The target was a cellulose binding domain-containing protein from Streptomyces.

Target sequence: MTGLTAGTAYTFAVYARDAAGNRSPRSAPVNITTEDTPGGTCSVVHRATNEWPGGFQGEIVIRNTGTTAVNGWTLAFAFADGQTITNMWGGTPTQTGADVRVAAASYTAGIPAGGSVTVGFIGSKGATNTAPTAFTLNGGTCAAA

Starting minibinder sequence: DEVVKYYELEGRTPKITTELQAETPDMFSVDAYVKDENISPSLKRLVRRVARETGIEMARERGYDVSKYRLSLFPFSIYNGHGVNALLQKQ

Backbone model:
């Protein structure tokens, strides 16, 4: 299957014995789905929307790219340049060193399929402010962008 | 911790929720948000005003001297909704 990527469960391969283009048996359902989506069922982008000496405003957009709603989430990521979060809305941060975990706020906890929510924050920084690009949502790896 | 109030706006009665987001010795932060499928510019302005006024009111009720704090307002989006964070940071 051209255009397929690894990861997603594919039902079309379960009958394996008759892959020569023959019709599926009518007595056994055979489901063919276009398969795997690399990067799981979420997509997350972080960007600095404003910067000043020693600080910045960040925005994180969490998109549910799956087919079912997310109800409650924890976002995890790491800062590369010693940034810290001093105020956040849309979620509740817990930061240990470079590592940040964000629990959903009551009003961002629901993300319908194909939908998104935004988390905003004020952070501190030094001379560099590299945006995080690796995110997990409820332990699942998210696609960048 | 969340407080719900109803407002009059152009023949509608939007329900705006406010919630304390964070409190430290140097910082006080409140979210205001509305869930509504029809987010007009006037509704966004109302949510912004509610965030500002509630943030100041709550800070004063808790004994903060608001004149010593800088107020910032940060709009944000939620599914079928709109919100504003009001942040007071000690100068």
């Amino acid at each position: 299957m051209t255009g397929l990527t690894a990861g997603t469960a594919y039902t079309f391969a379960v009958y394996a014995r008759d892959a020569a283009g023959n019709r599926s048996p009518r007595s056994a359902p055979v489901n063919i789905t276009t398969e795997d989506t690399p990067g799981g069922t979420c997509s997350v982008v972080h960007r600095a929307t404003n910067e000043w000496p020693g600080g910045f405003q960040g925005e994180i957009v969490i998109r549910n790219t799956g087919t079912t709603a997310v109800n409650g989430w924890t976002l995890a990521f790491a800062f590369a340049d010693g940034q810290t979060i001093t105020n956040m809305w849309g979620g509740t941060p817990t930061q240990t060193g470079a590592d940040v975990r964000v629990a959903a706020a009551s009003y961002t906890a629901g993300i319908p399929a194909g939908g998104s929510v935004t988390v905003g924050f004020i952070g501190s920084k030094g001379a560099t402010n590299t945006a995080p690009t690796a995110f997990t949502l409820n332990g699942g790896t998210c696609a960048a962008a | 911790d969340e407080v719900v109030k109803y407002y009059e706006l152009e023949g509608r009665t939007p329900k705006i929720t406010t919630e304390l987001q964070a409190e430290t010795p140097d910082m006080f932060s409140v979210d205001a948000y509305v869930k509504d499928e029809n987010i007009s510019p006037s509704l966004k302005r109302l949510v912004r005003r509610v965030a500002r006024e509630t943030g100041i009111e709550m800070a004063r009720e808790r004994g903060y001297d608001v004149s010593k704090y800088r107020l910032s307002l940060f709009p944000f989006s939620i599914y079928n909704g709109h919100g504003v964070n009001a942040l007071l940071q000690k100068q």

All structures and outcomes here were computed from a model and its scoring of the interface, not measured.

The first variant, S77→N, left predicted binding about the same. The model could not place the starting binder reliably on the target, and exchanging one small polar side chain for another in its fourth strand did not help. The starting sequence was kept.

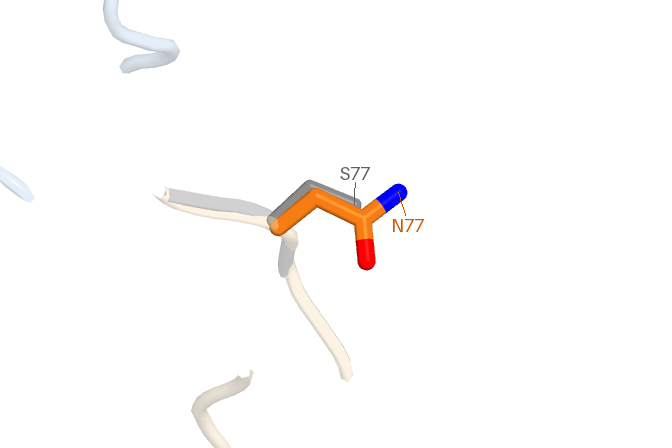
S77→N, with no target residue near enough to draw; close-ups show old side chains in gray, new ones in orange and target residues in blue. Throughout, dashed lines are the polar contacts of just the one model drawn; the text counts only contacts that most of the models share.

Q21→S + K35→R was predicted to bind better, and the binder now had a defined position. S21, in its second strand, hydrogen-bonded to the backbone of target M88, while R35, in its third, bonded to the backbone of target Y107. A short hydroxyl suits a close approach to a strand, and arginine can reach into a loop, though neither was tested alone. This became the best design so far.

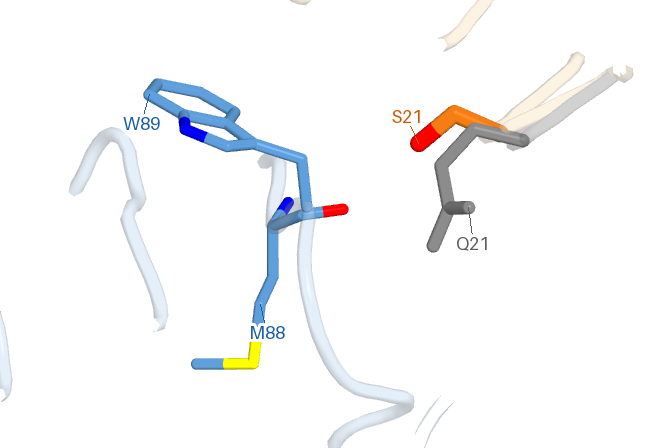
Q21→S beside target M88 and W89.

With F76→Y + L87→I, the modelled interaction became much weaker. F76, in the binder's fourth strand, had rested against target W89 and Y107, and L87, in the fifth, against target N87. The variant had no dependable placement. Either a hydroxyl added among the aromatic rings or a branch near the backbone at position 87 could have spoiled the fit, and both were discarded.

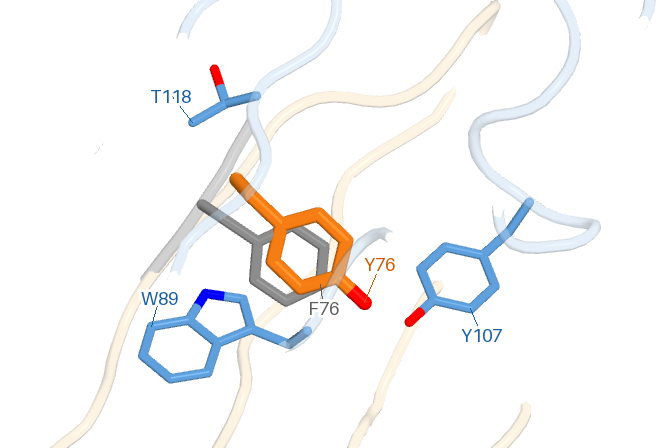
F76→Y with target W89, Y107 and T118.

L87→Y alone was far superior by the score. Like leucine, the tyrosine lay against target N87, but the binder shifted and its S29 gained a hydrogen bond to that same asparagine. A flat ring can cover an amide side chain well, and it may have settled the sheet into a better position. Y87 joined S21 and R35 in the best design so far.

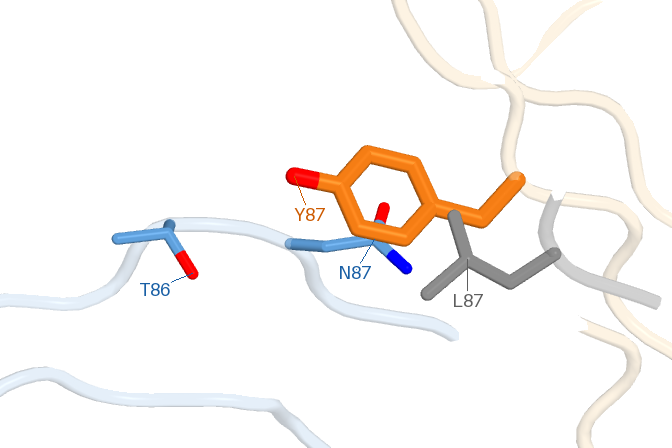
L87→Y near target T86 and N87.

Y79→F + Y87→K was predicted to bind far worse. Y79, in a binder loop, had touched target P112, a contact that phenylalanine did not hold. K87 still reached target N87, but the binder moved and S29 lost its hydrogen bond. A flexible, charged chain was plausibly a poor replacement for the ring, although the missing hydroxyl at position 79 may also have mattered. Both tyrosines stayed.

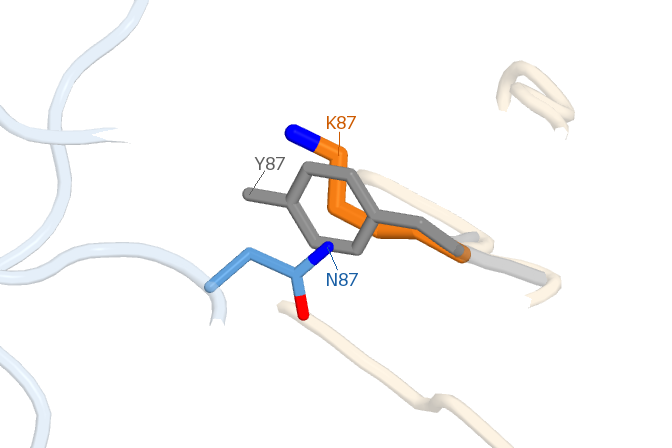
Y87→K next to target N87.

The modelled interaction also weakened sharply with Y33→V + F76→I, which was set aside. The smaller side chains kept the same partners: target Y107 for position 33 in the third strand, and target W89 and Y107 for position 76. However, the binder shifted and its E19 no longer leaned on Y107. Branched aliphatic groups probably covered this aromatic surface less fully than rings did.

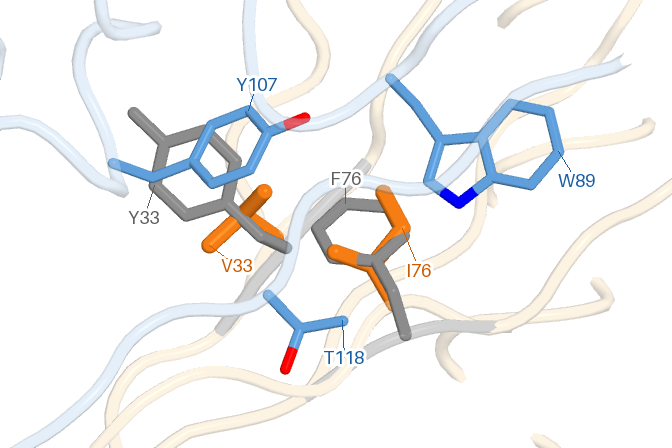
Y33→V + F76→I with target W89, Y107 and T118.

M27→F + Y79→R was far inferior by the score. M27, in the binder's third strand, had lain against target N87, whereas F27 met T86 in a shifted complex. R79 kept the contact with target P112 and added a hydrogen bond to the backbone of G110. A new bond thus did not guarantee a better interface, perhaps because the overall fit had been disturbed. Neither substitution was kept.

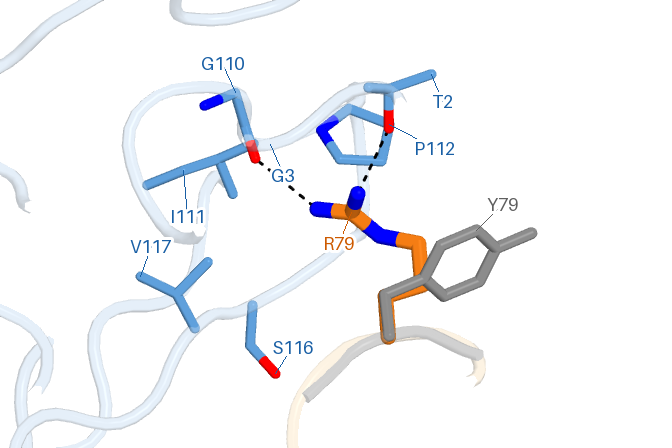
Y79→R among target residues including G110, I111 and P112.

For E19→S + Y87→T, predicted binding was much worse, and the model no longer settled on an arrangement. E19, in the binder's second strand, had hydrogen-bonded to target S106 and touched Y107, while Y87 had covered target N87. Both replacements were shorter and may have failed to reach those partners, so the longer residues remained.

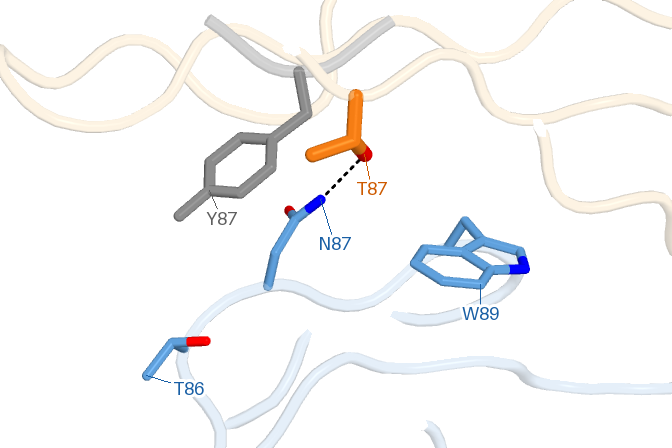
Y87→T near target T86, N87 and W89.

F74→L + N85→D made the modelled interaction far weaker, again leaving the binder's position uncertain. F74, in the fourth strand, had sat against target W89 and I122. N85, in the fifth, had hydrogen-bonded to target N87 and touched W89. Leucine offers less surface than phenylalanine, and aspartate trades a hydrogen-bond donor for a negative charge. Either could explain the loss, and the pair was dropped.

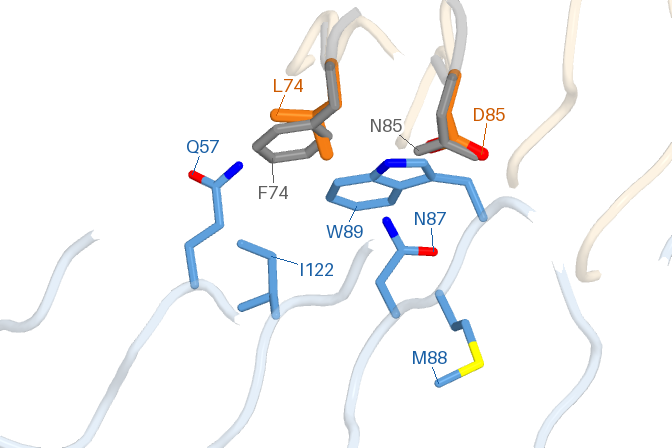
F74→L + N85→D with target residues including N87, W89 and I122.

The single substitution D31→E was predicted to bind far worse and was not kept. D31, in the binder's third strand, had both touched and hydrogen-bonded to target Y107; with glutamate, no reliable complex emerged. Because the charge was unchanged, length was the likely problem. An extra methylene could have carried the carboxylate beyond its bonding position.

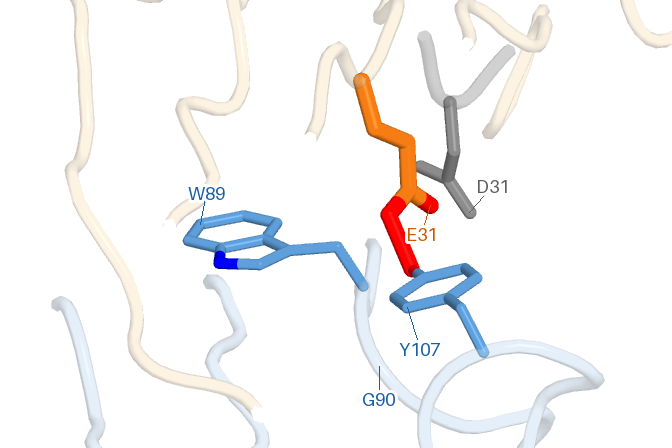
D31→E beside target W89, G90 and Y107.

By the score, F74→M + F76→Y was greatly inferior, and the model could not dock it with confidence. The phenylalanines had together met target W89, with F74 also reaching I122 and F76 reaching Y107. Methionine gave up a rigid ring and tyrosine added a polar group. This repeated the poor showing of Y76, but again alongside another change, so its own cost was uncertain. Both phenylalanines were retained.

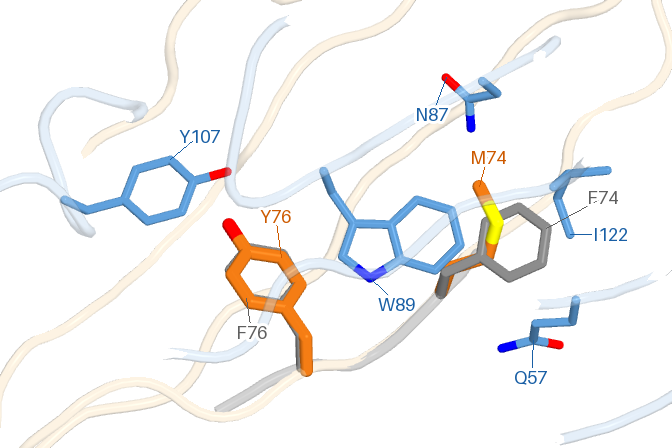
F74→M + F76→Y with target residues including W89, Y107 and I122.

With T18→I + A22→Q, the modelled interaction grew stronger. Neither original residue, both in the binder's second strand, had touched the target consistently. I18 still did not, but the longer Q22 reached target P93. That contact may have extended the interface, while isoleucine, which favors strands, may have supported the fold. The pair was carried forward together in the best design so far.

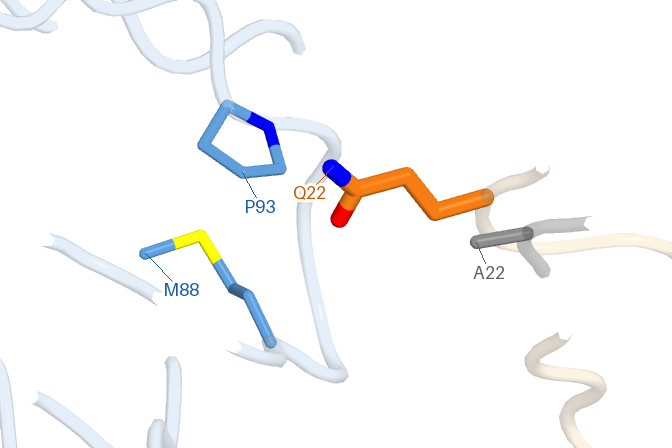
A22→Q near target M88 and P93.

G55→A was predicted to bind worse, so glycine stayed. This position in the binder's helix had no lasting contact with the target in either form, and elsewhere Q22 even gained a hydrogen bond to the backbone of target M88. The contacts did not explain the decline.

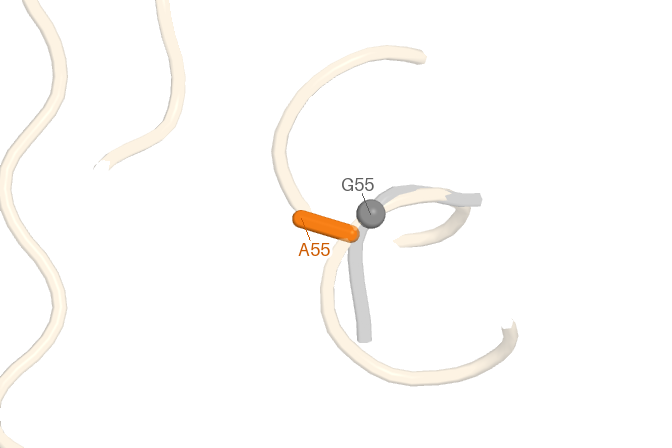
G55→A, with no target residue near enough to draw.

E19→Y + D31→Y was far inferior by the score and lacked a trustworthy placement. It removed the carboxylates that had hydrogen-bonded to target S106 and Y107, respectively. Bulky rings may have crowded this target loop, in keeping with the earlier result for a longer side chain at position 31. The acidic residues were kept.

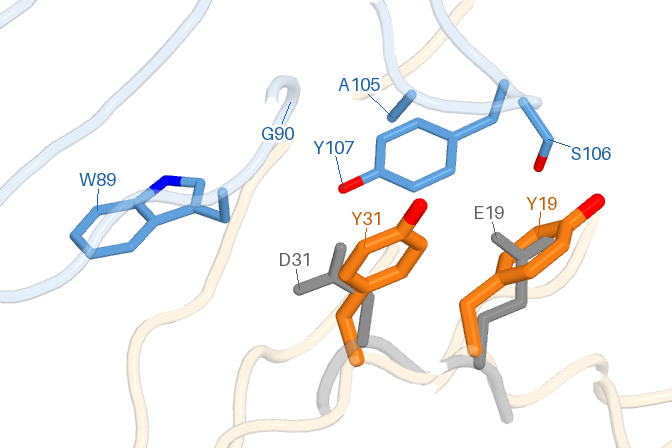
E19→Y + D31→Y with target residues including W89, S106 and Y107.

N85→Q left the modelled interaction essentially unchanged. Glutamine preserved the hydrogen bond to target N87 and the contact with W89, and added a bond to the backbone of M88. Binder Y87 also reached target T86, but S21 lost its bond to M88 and S29 its bond to target N87. The gains and losses appeared to cancel, and the best design so far kept asparagine.

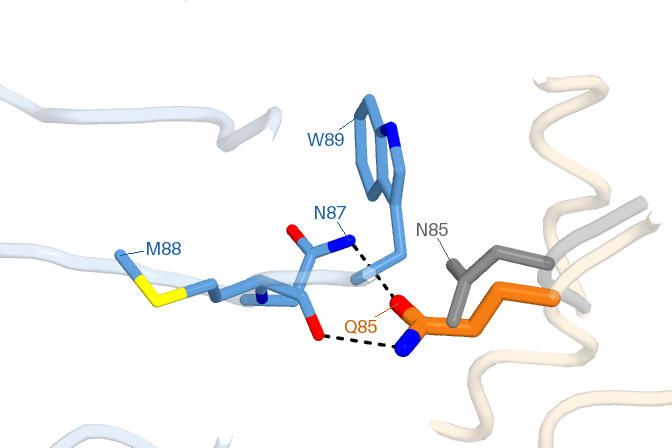
N85→Q beside target N87, M88 and W89.

Predicted binding was far worse for Q22→G + D31→M, whose position on the target was unresolved. Glycine removed the side chain that had touched target P93, and methionine could not reproduce aspartate's hydrogen bond to target Y107. The result fitted a need for a short carboxylate at position 31, though glycine could also have loosened the strand. Neither change was adopted.

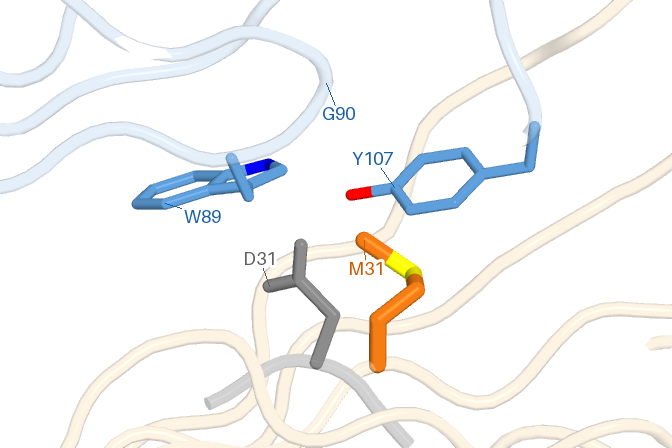
D31→M with target W89, G90 and Y107.

M27→Q + Y87→W was about level by the score. Both original residues had lain against target N87. Now Q27 hydrogen-bonded to the backbone of target T86, and the broader W87 spanned target T86, N87 and I122. Meanwhile binder Q22 left target P93 to bond with N87, and S29 lost its bond there. A large aromatic at position 87 seemed acceptable in this pairing, but the best design so far stood.

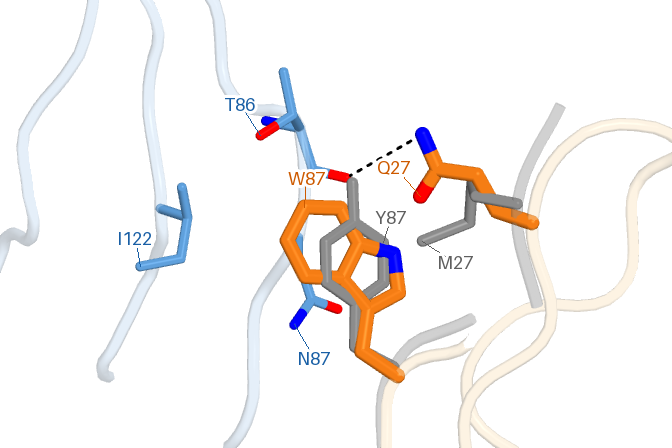
M27→Q + Y87→W near target T86, N87 and I122.

E19→D + R35→P made the modelled interaction much weaker and was rejected. D19 kept the hydrogen bond to target S106, but P35 lost arginine's bond to the backbone of target Y107. New contacts from binder Q22 to the backbone of target M88 and from Y79 to target P112 did not compensate. Proline, which also disrupts strands, was the likelier cause, although it was not tested alone.

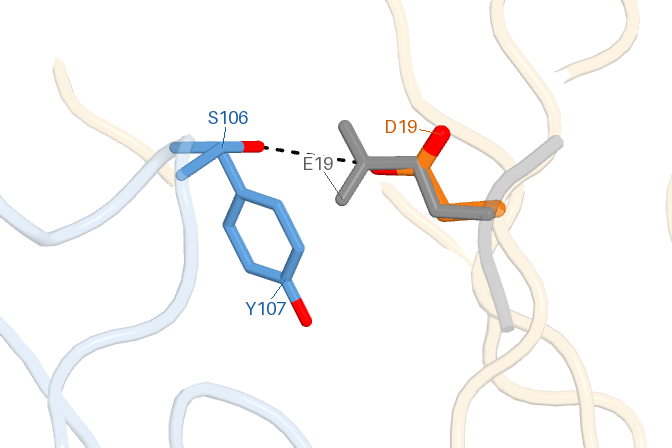
E19→D beside target S106 and Y107.

The best design overall carried T18→I + Q21→S + A22→Q + K35→R + L87→Y. It was predicted to bind far better than the start, with a confidently modelled interface.

Final sequence: DEVVKYYELEGRTPKITIELSQETPDMFSVDAYVRDENISPSLKRLVRRVARETGIEMARERGYDVSKYRLSLFPFSIYNGHGVNAYLQKQ

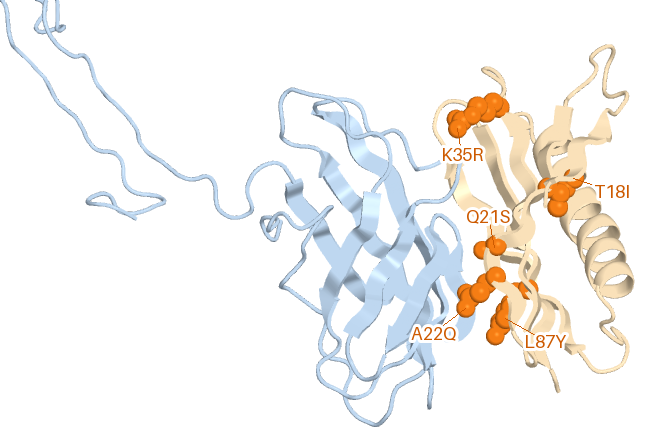
The final complex, with the target in pale blue, the binder in pale orange and side chains that differ from the start as orange spheres.

The predictions favored a binder sheet that covered the target's T86–W89 strand and its S106–Y107 loop. Nonpolar contact came from binder F74 against target W89 and I122, F76 against W89 and Y107, and Y33 and I78 against Y107. Hydrogen bonds held the loop, running from binder D31 to Y107, from E19 and Y33 to S106, and from R35 to the Y107 backbone. Target N87 was best served by an aromatic ring at binder position 87, with M27 alongside and hydrogen bonds from S29 and an amide at position 85. Binder S21 at the backbone of target M88 and Q22 against P93 completed the interface.

The clearest predicted preferences, from single substitutions, were for tyrosine over leucine at position 87, aspartate over glutamate at 31, and glycine over alanine at 55. Paired substitutions argued more tentatively against replacing the rings at 33, 74, 76 and 79, putting small or charged residues at 87, or placing proline at 35. Throughout, the predictions favored side chains of the right length and shape over merely adding hydrogen bonds.